The starting design was an antibody Fv modelled against a HicB-like antitoxin domain-containing protein from Cyanophyceae. Its heavy chain lay mainly along a target helix, and its light chain against the neighbouring strands and loops.

Target sequence: MKHKYRVNIIWSEQDEYYLVELPEFAHELQRYFTHGDTYTEAVNNAQEVLELLIEDYTAAGKPLPAKEFA

Starting design: VH: QVQLQESGPGLVKPSQTLSLTCSFSGFSLSSGLMEVGWIRQPSGKGLEWLAHINVLGSKFYNPSLKSRLTISKDTSKNQVSLKITSVTAADTAVYFCARGEMNGLYYDSWGQGTLVTVSS VL: DIQMTQSTSSLSASVGDRVTITCRASQSVGKYLNWYQQKPGKAVKLLIYWASNLQSGVPSRFSGSGSGTDYTLTISSLQQEDFATYFCQQKSFRSSTFGQGTKLEIK

With each chain numbered sequentially, heavy Leu33, Val55, Leu56 and Met102 covered the target helix from Asn45 to Asp56, while heavy Phe60 and Asn103 met target His35 and Phe33, respectively. Light Phe93 nestled against the strands, light Arg94 paired with target Asp37, and light Trp50 rested on target Leu29 and Gln30. All structures and effects described here were computed rather than measured, with each outcome reflecting how a predicted interface was rated.

The first step, light G30H/R94Q, made the modelled interaction much weaker. Gly30 in CDR-L1 had only grazed target Gln14, whereas Arg94 in CDR-L3 had lain against target Tyr17 and formed a salt bridge with Asp37. The variant could not be placed reliably. Loss of the charge was a plausible cause, although the two replacements were not separated.

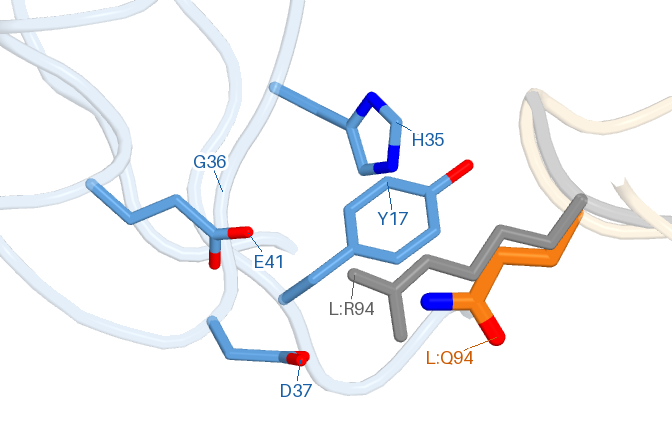
Light R94Q, overlaid on the baseline pose, with the old side chain gray, the new one orange and target residues, including Tyr17 and Asp37, blue. Dashes in these pictures mark polar contacts in a single prediction; the text counts only contacts that most of the models share.

Heavy L56F weakened the predicted interaction sharply. Leu56 in CDR-H2 had fitted against Asn45, Glu48 and Val49 of the target helix. No dependable pose emerged with phenylalanine, whose rigid ring may have been too bulky for that surface.

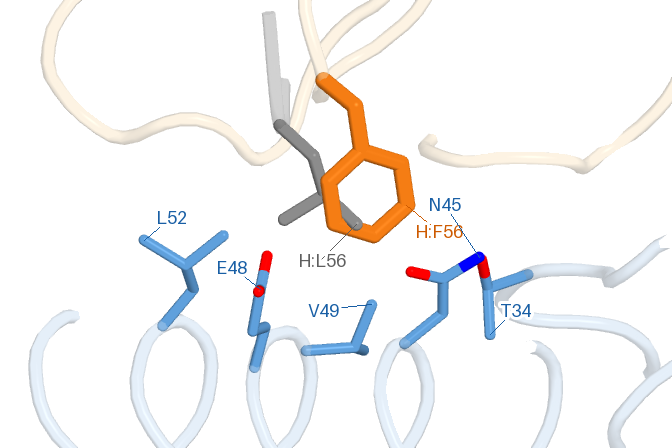
Heavy L56F beside target Asn45, Glu48, Val49 and Leu52.

With heavy L33H/light R94V, the modelled interaction became far weaker and its geometry uncertain. Heavy Leu33 in CDR-H1 had touched target Leu52 and Asp56. Histidine brought a polar ring to that site, while valine removed the charge facing target Asp37, so either could have been responsible.

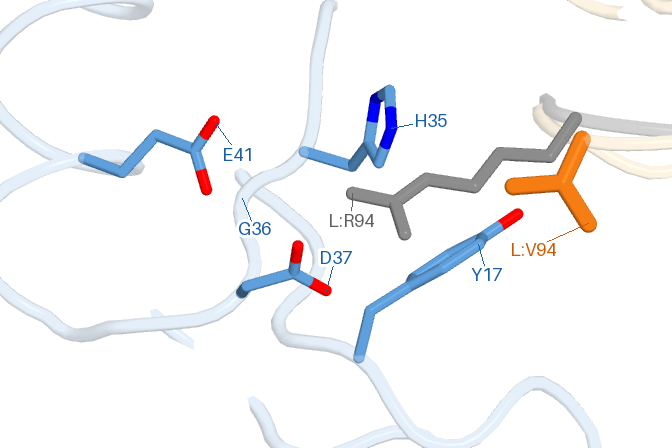
Light R94V, overlaid on the baseline pose near target Tyr17 and Asp37.

Light F93L/R94N greatly weakened the computed interaction. Phe93 had contacted target Tyr17, Leu19 and the stretch from Tyr32 to His35, with a backbone hydrogen bond to Tyr17. The variant, which had no trustworthy pose, gave up an aromatic ring and the adjacent charge together.

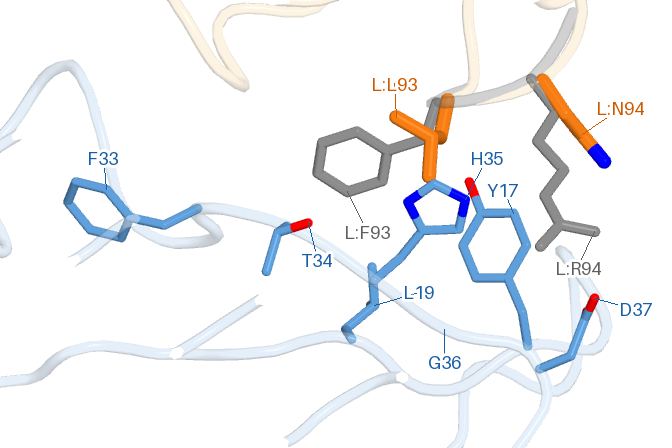
Light F93L/R94N, overlaid on the baseline pose near target Tyr17, Leu19, His35 and Asp37.

The next step, heavy S31I/N103I, gave a much weaker modelled interaction. Ser31 had made no consistent contact, while Asn103 in CDR-H3 had leaned on target Phe33. Without a reliable structure, the loss could not be assigned to either isoleucine.

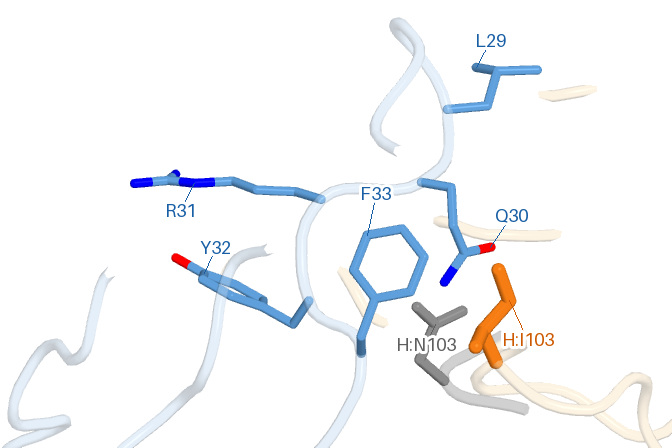
Heavy N103I beside target Gln30, Tyr32 and Phe33.

Light F93H left the predicted interaction far weaker, with no settled pose. Histidine kept a flat ring, but a smaller and more polar one. The result suggested that the patch around target Tyr17, Leu19 and Phe33 needed phenylalanine's nonpolar face as well as its flat shape.

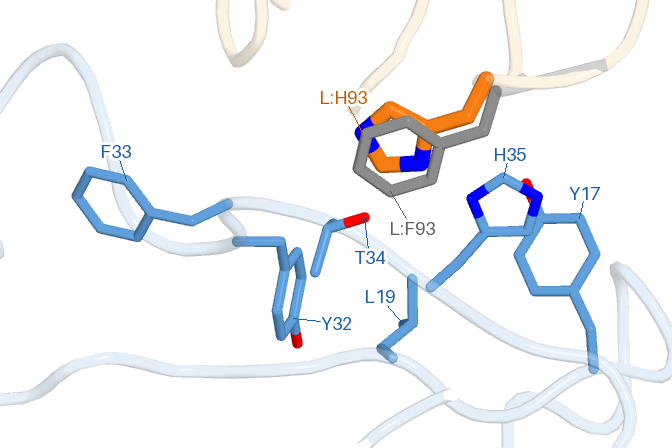
Light F93H, overlaid on the baseline pose among target Tyr17, Leu19, Phe33 and His35.

After light R94G, the modelled interaction was much weaker and the complex poorly defined. Glycine could neither cover target Tyr17 nor pair with Asp37, and it may also have loosened the loop. This single replacement showed that position 94 mattered in its own right.

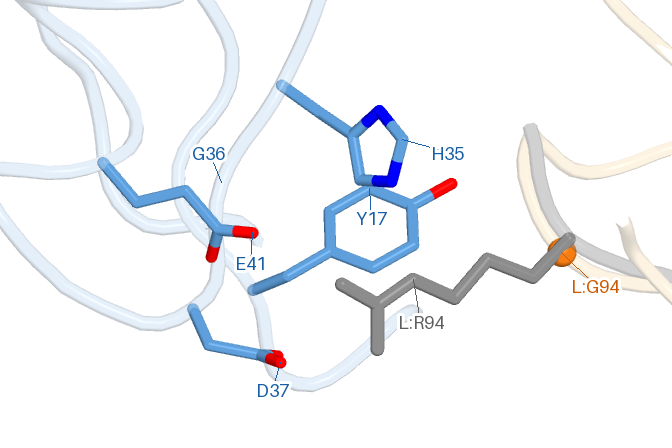
Light R94G, overlaid on the baseline pose near target Tyr17, His35 and Asp37.

Heavy N103F left the computed interaction essentially unchanged. Phenylalanine retained the contact with target Phe33 and added packing and a backbone hydrogen bond at Gln30. Elsewhere, light Ser28 gained a hydrogen bond to target Gln14, and light Ser92 met target Tyr17. The extra contacts brought no net benefit, and the replacement was not kept.

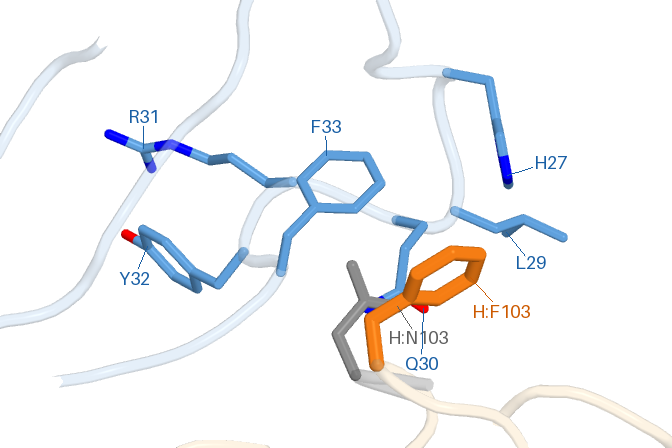
Heavy N103F beside target Gln30 and Phe33.

Heavy L56M produced a far weaker modelled interaction. Methionine is hydrophobic and close to leucine in size, yet it gave no reliable pose. Together with the phenylalanine result, this implied that the surface at target Asn45, Glu48 and Val49 preferred leucine's compact, branched shape.

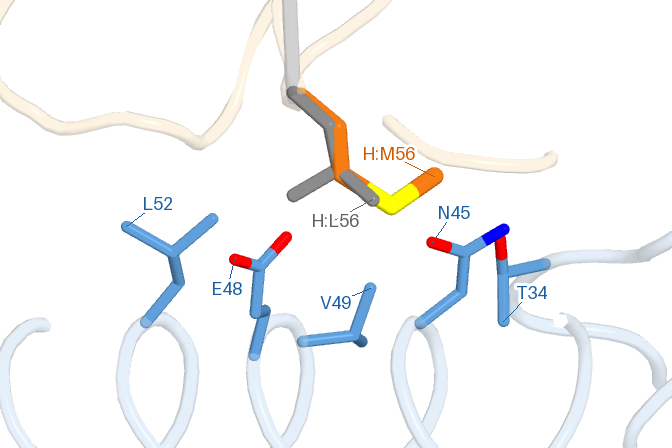
Heavy L56M, overlaid on the baseline pose near target Asn45, Glu48 and Val49.

With heavy E101K, the predicted interaction weakened severely. Glu101 had no persistent target contact and the variant's placement was uncertain, so contacts did not explain the loss. Reversing the charge may have disturbed CDR-H3 itself.

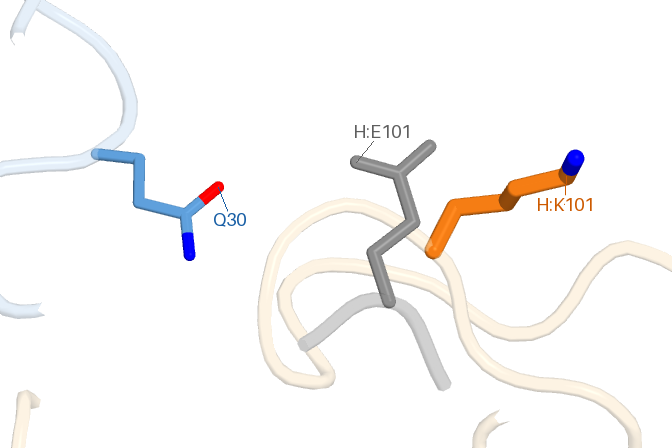
Heavy E101K shown with target Gln30.

Light V29M/R94K strengthened the modelled interaction and replaced the starting design as the baseline. Met29, like valine, only brushed target Gln14. Lys94 preserved the salt bridge to target Asp37 and the packing against Tyr17, and also reached His35. Lysine therefore appeared to suit the site, although neither replacement could be credited alone.

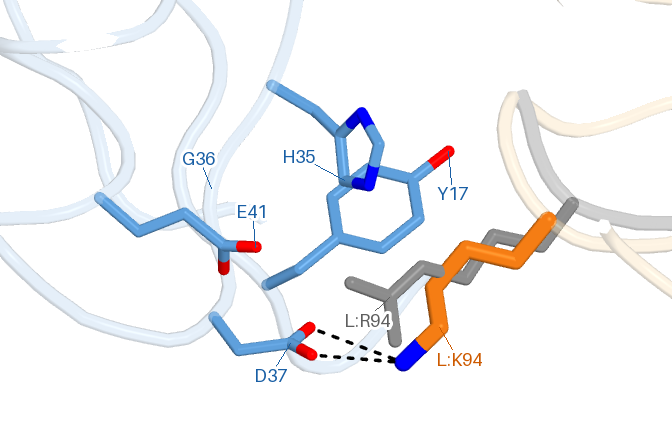
Light R94K beside target Tyr17, His35 and Asp37.

Light S92N made the computed interaction stronger and was carried forward. Ser92 had rested against target Tyr17. Asparagine kept that contact while also touching Asp15 and hydrogen bonding to it. Its longer side chain, ending in an amide, probably brought a donor within reach of this acidic loop residue.

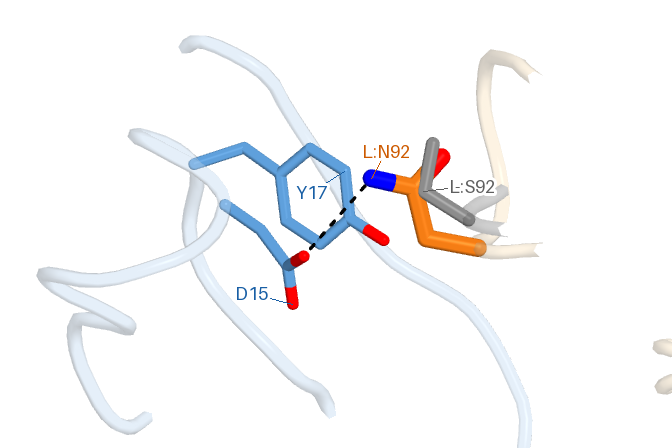
Light S92N beside target Asp15 and Tyr17.

Light K94R made no appreciable difference to the modelled interaction, and lysine stayed in the baseline. Arginine held on to target Tyr17 and Asp37, trading the His35 contact for hydrogen bonds to the backbone of Asp15 and Glu16. Either long, positively charged side chain seemed adequate.

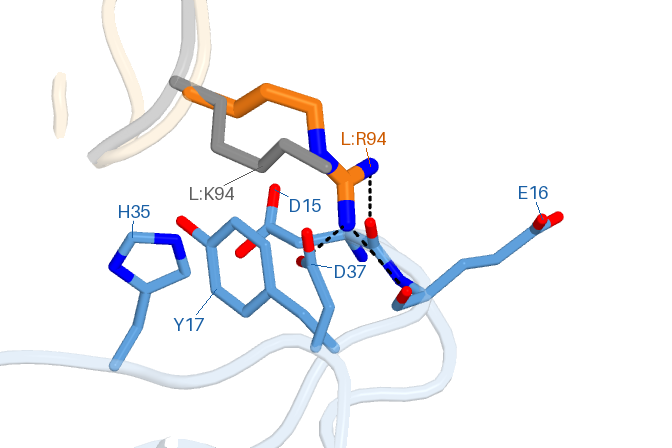
Light K94R with target Asp15, Glu16, Tyr17, His35 and Asp37.

Under light M29V/F93Y, the predicted interaction became much weaker, and no credible pose remained. Met29 had scarcely reached target Gln14, whereas Phe93 had been closely surrounded by target residues. Tyrosine's hydroxyl may have been hard to accommodate there, though this step did not isolate it.

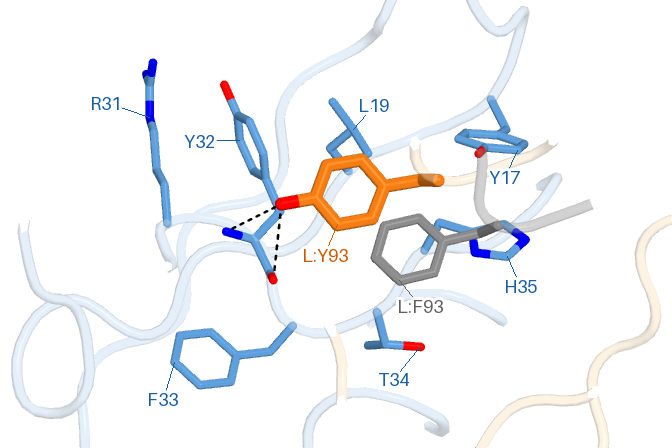
Light F93Y among target Tyr17, Leu19, Tyr32 and Phe33.

Heavy G104Q/light M29V yielded a stronger modelled interaction, and both replacements entered the baseline. The restored light Val29 formed a backbone hydrogen bond to target Gln14, which methionine had merely skimmed. Heavy Gln104, like the glycine before it, made no lasting target contact. It might have restrained CDR-H3, but the separate contributions remained unknown.

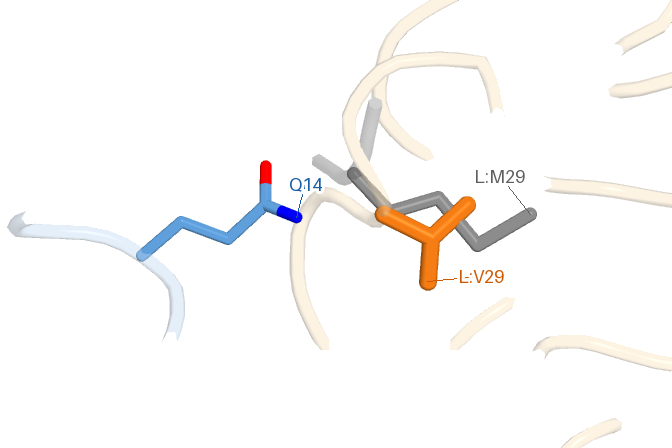
Light M29V beside target Gln14.

Heavy L33I left the computed interaction about as strong as before and was not adopted. Isoleucine kept the contact with target Asp56 but lost the one with Leu52, suggesting some tolerance for a differently branched aliphatic side chain.

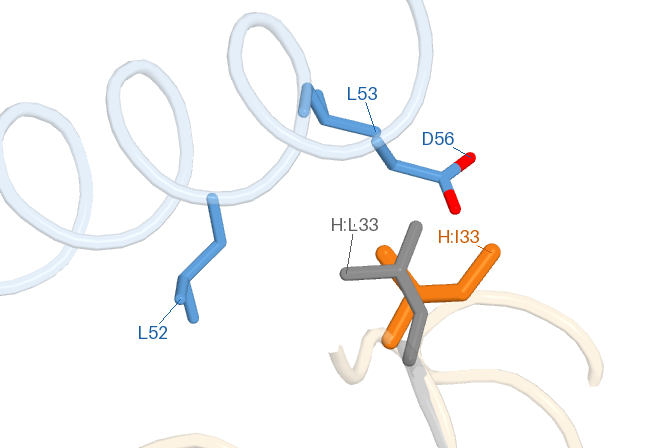
Heavy L33I with target Leu52, Leu53 and Asp56.

Heavy M102G weakened the modelled interaction, so the baseline stood. Methionine had lain against target Val49 and Leu53, whereas glycine made only a backbone hydrogen bond to Gln30. Heavy Leu33 picked up target Leu53 and heavy Gln104 met target Gln30, but heavy Asn103 lost target Phe33. These adjustments apparently did not make up for the missing hydrophobic side chain.

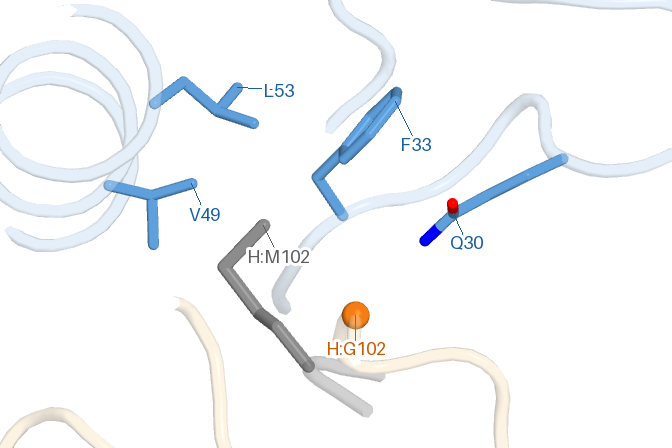
Heavy M102G with target Gln30, Phe33, Val49 and Leu53.

The best design of the series differed from the start by heavy G104Q and light S92N/R94K. Its modelled interaction was much stronger than that of the starting design, and its interface was predicted with confidence.

Final design: VH: QVQLQESGPGLVKPSQTLSLTCSFSGFSLSSGLMEVGWIRQPSGKGLEWLAHINVLGSKFYNPSLKSRLTISKDTSKNQVSLKITSVTAADTAVYFCARGEMNQLYYDSWGQGTLVTVSS VL: DIQMTQSTSSLSASVGDRVTITCRASQSVGKYLNWYQQKPGKAVKLLIYWASNLQSGVPSRFSGSGSGTDYTLTISSLQQEDFATYFCQQKNFKSSTFGQGTKLEIK

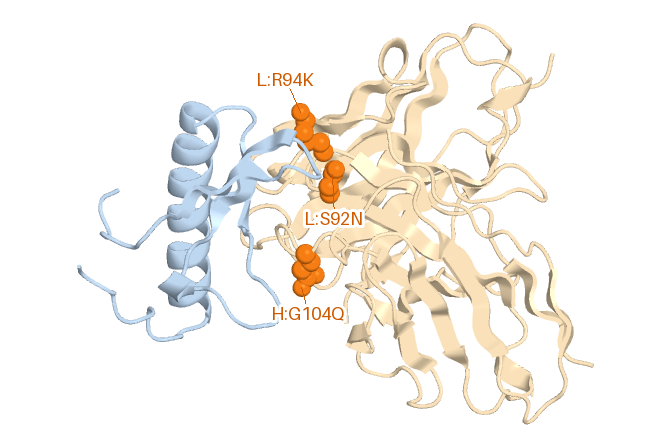
The whole final complex, with the target pale blue, the binder pale orange and side chains that differ from the start as orange spheres.

Against the target's strands and nearby loops, the predictions favored a CDR-L3 with polar residues flanking an aromatic anchor. Light Phe93 supplied the nonpolar ring, light Asn92 a hydrogen bond to target Asp15, and lysine or arginine at light 94 the charge opposite target Asp37. In the best design, light Gln27, Val29 and Gly30 also hydrogen bonded to target Gln14, and light Trp50 covered target Leu29 and Gln30.

Along the helix, they favored well-fitted hydrophobic side chains: leucine at heavy 56, methionine at heavy 102, and leucine or isoleucine at heavy 33. Heavy 103 accepted asparagine or phenylalanine against target Phe33, while glutamine at heavy 104 was supported only as part of a pair. The changes to avoid, by these predictions, were removing the positive charge at light 94, placing a more polar ring at light 93, reshaping heavy Leu56, stripping the side chain from heavy Met102 and reversing the charge of heavy Glu101.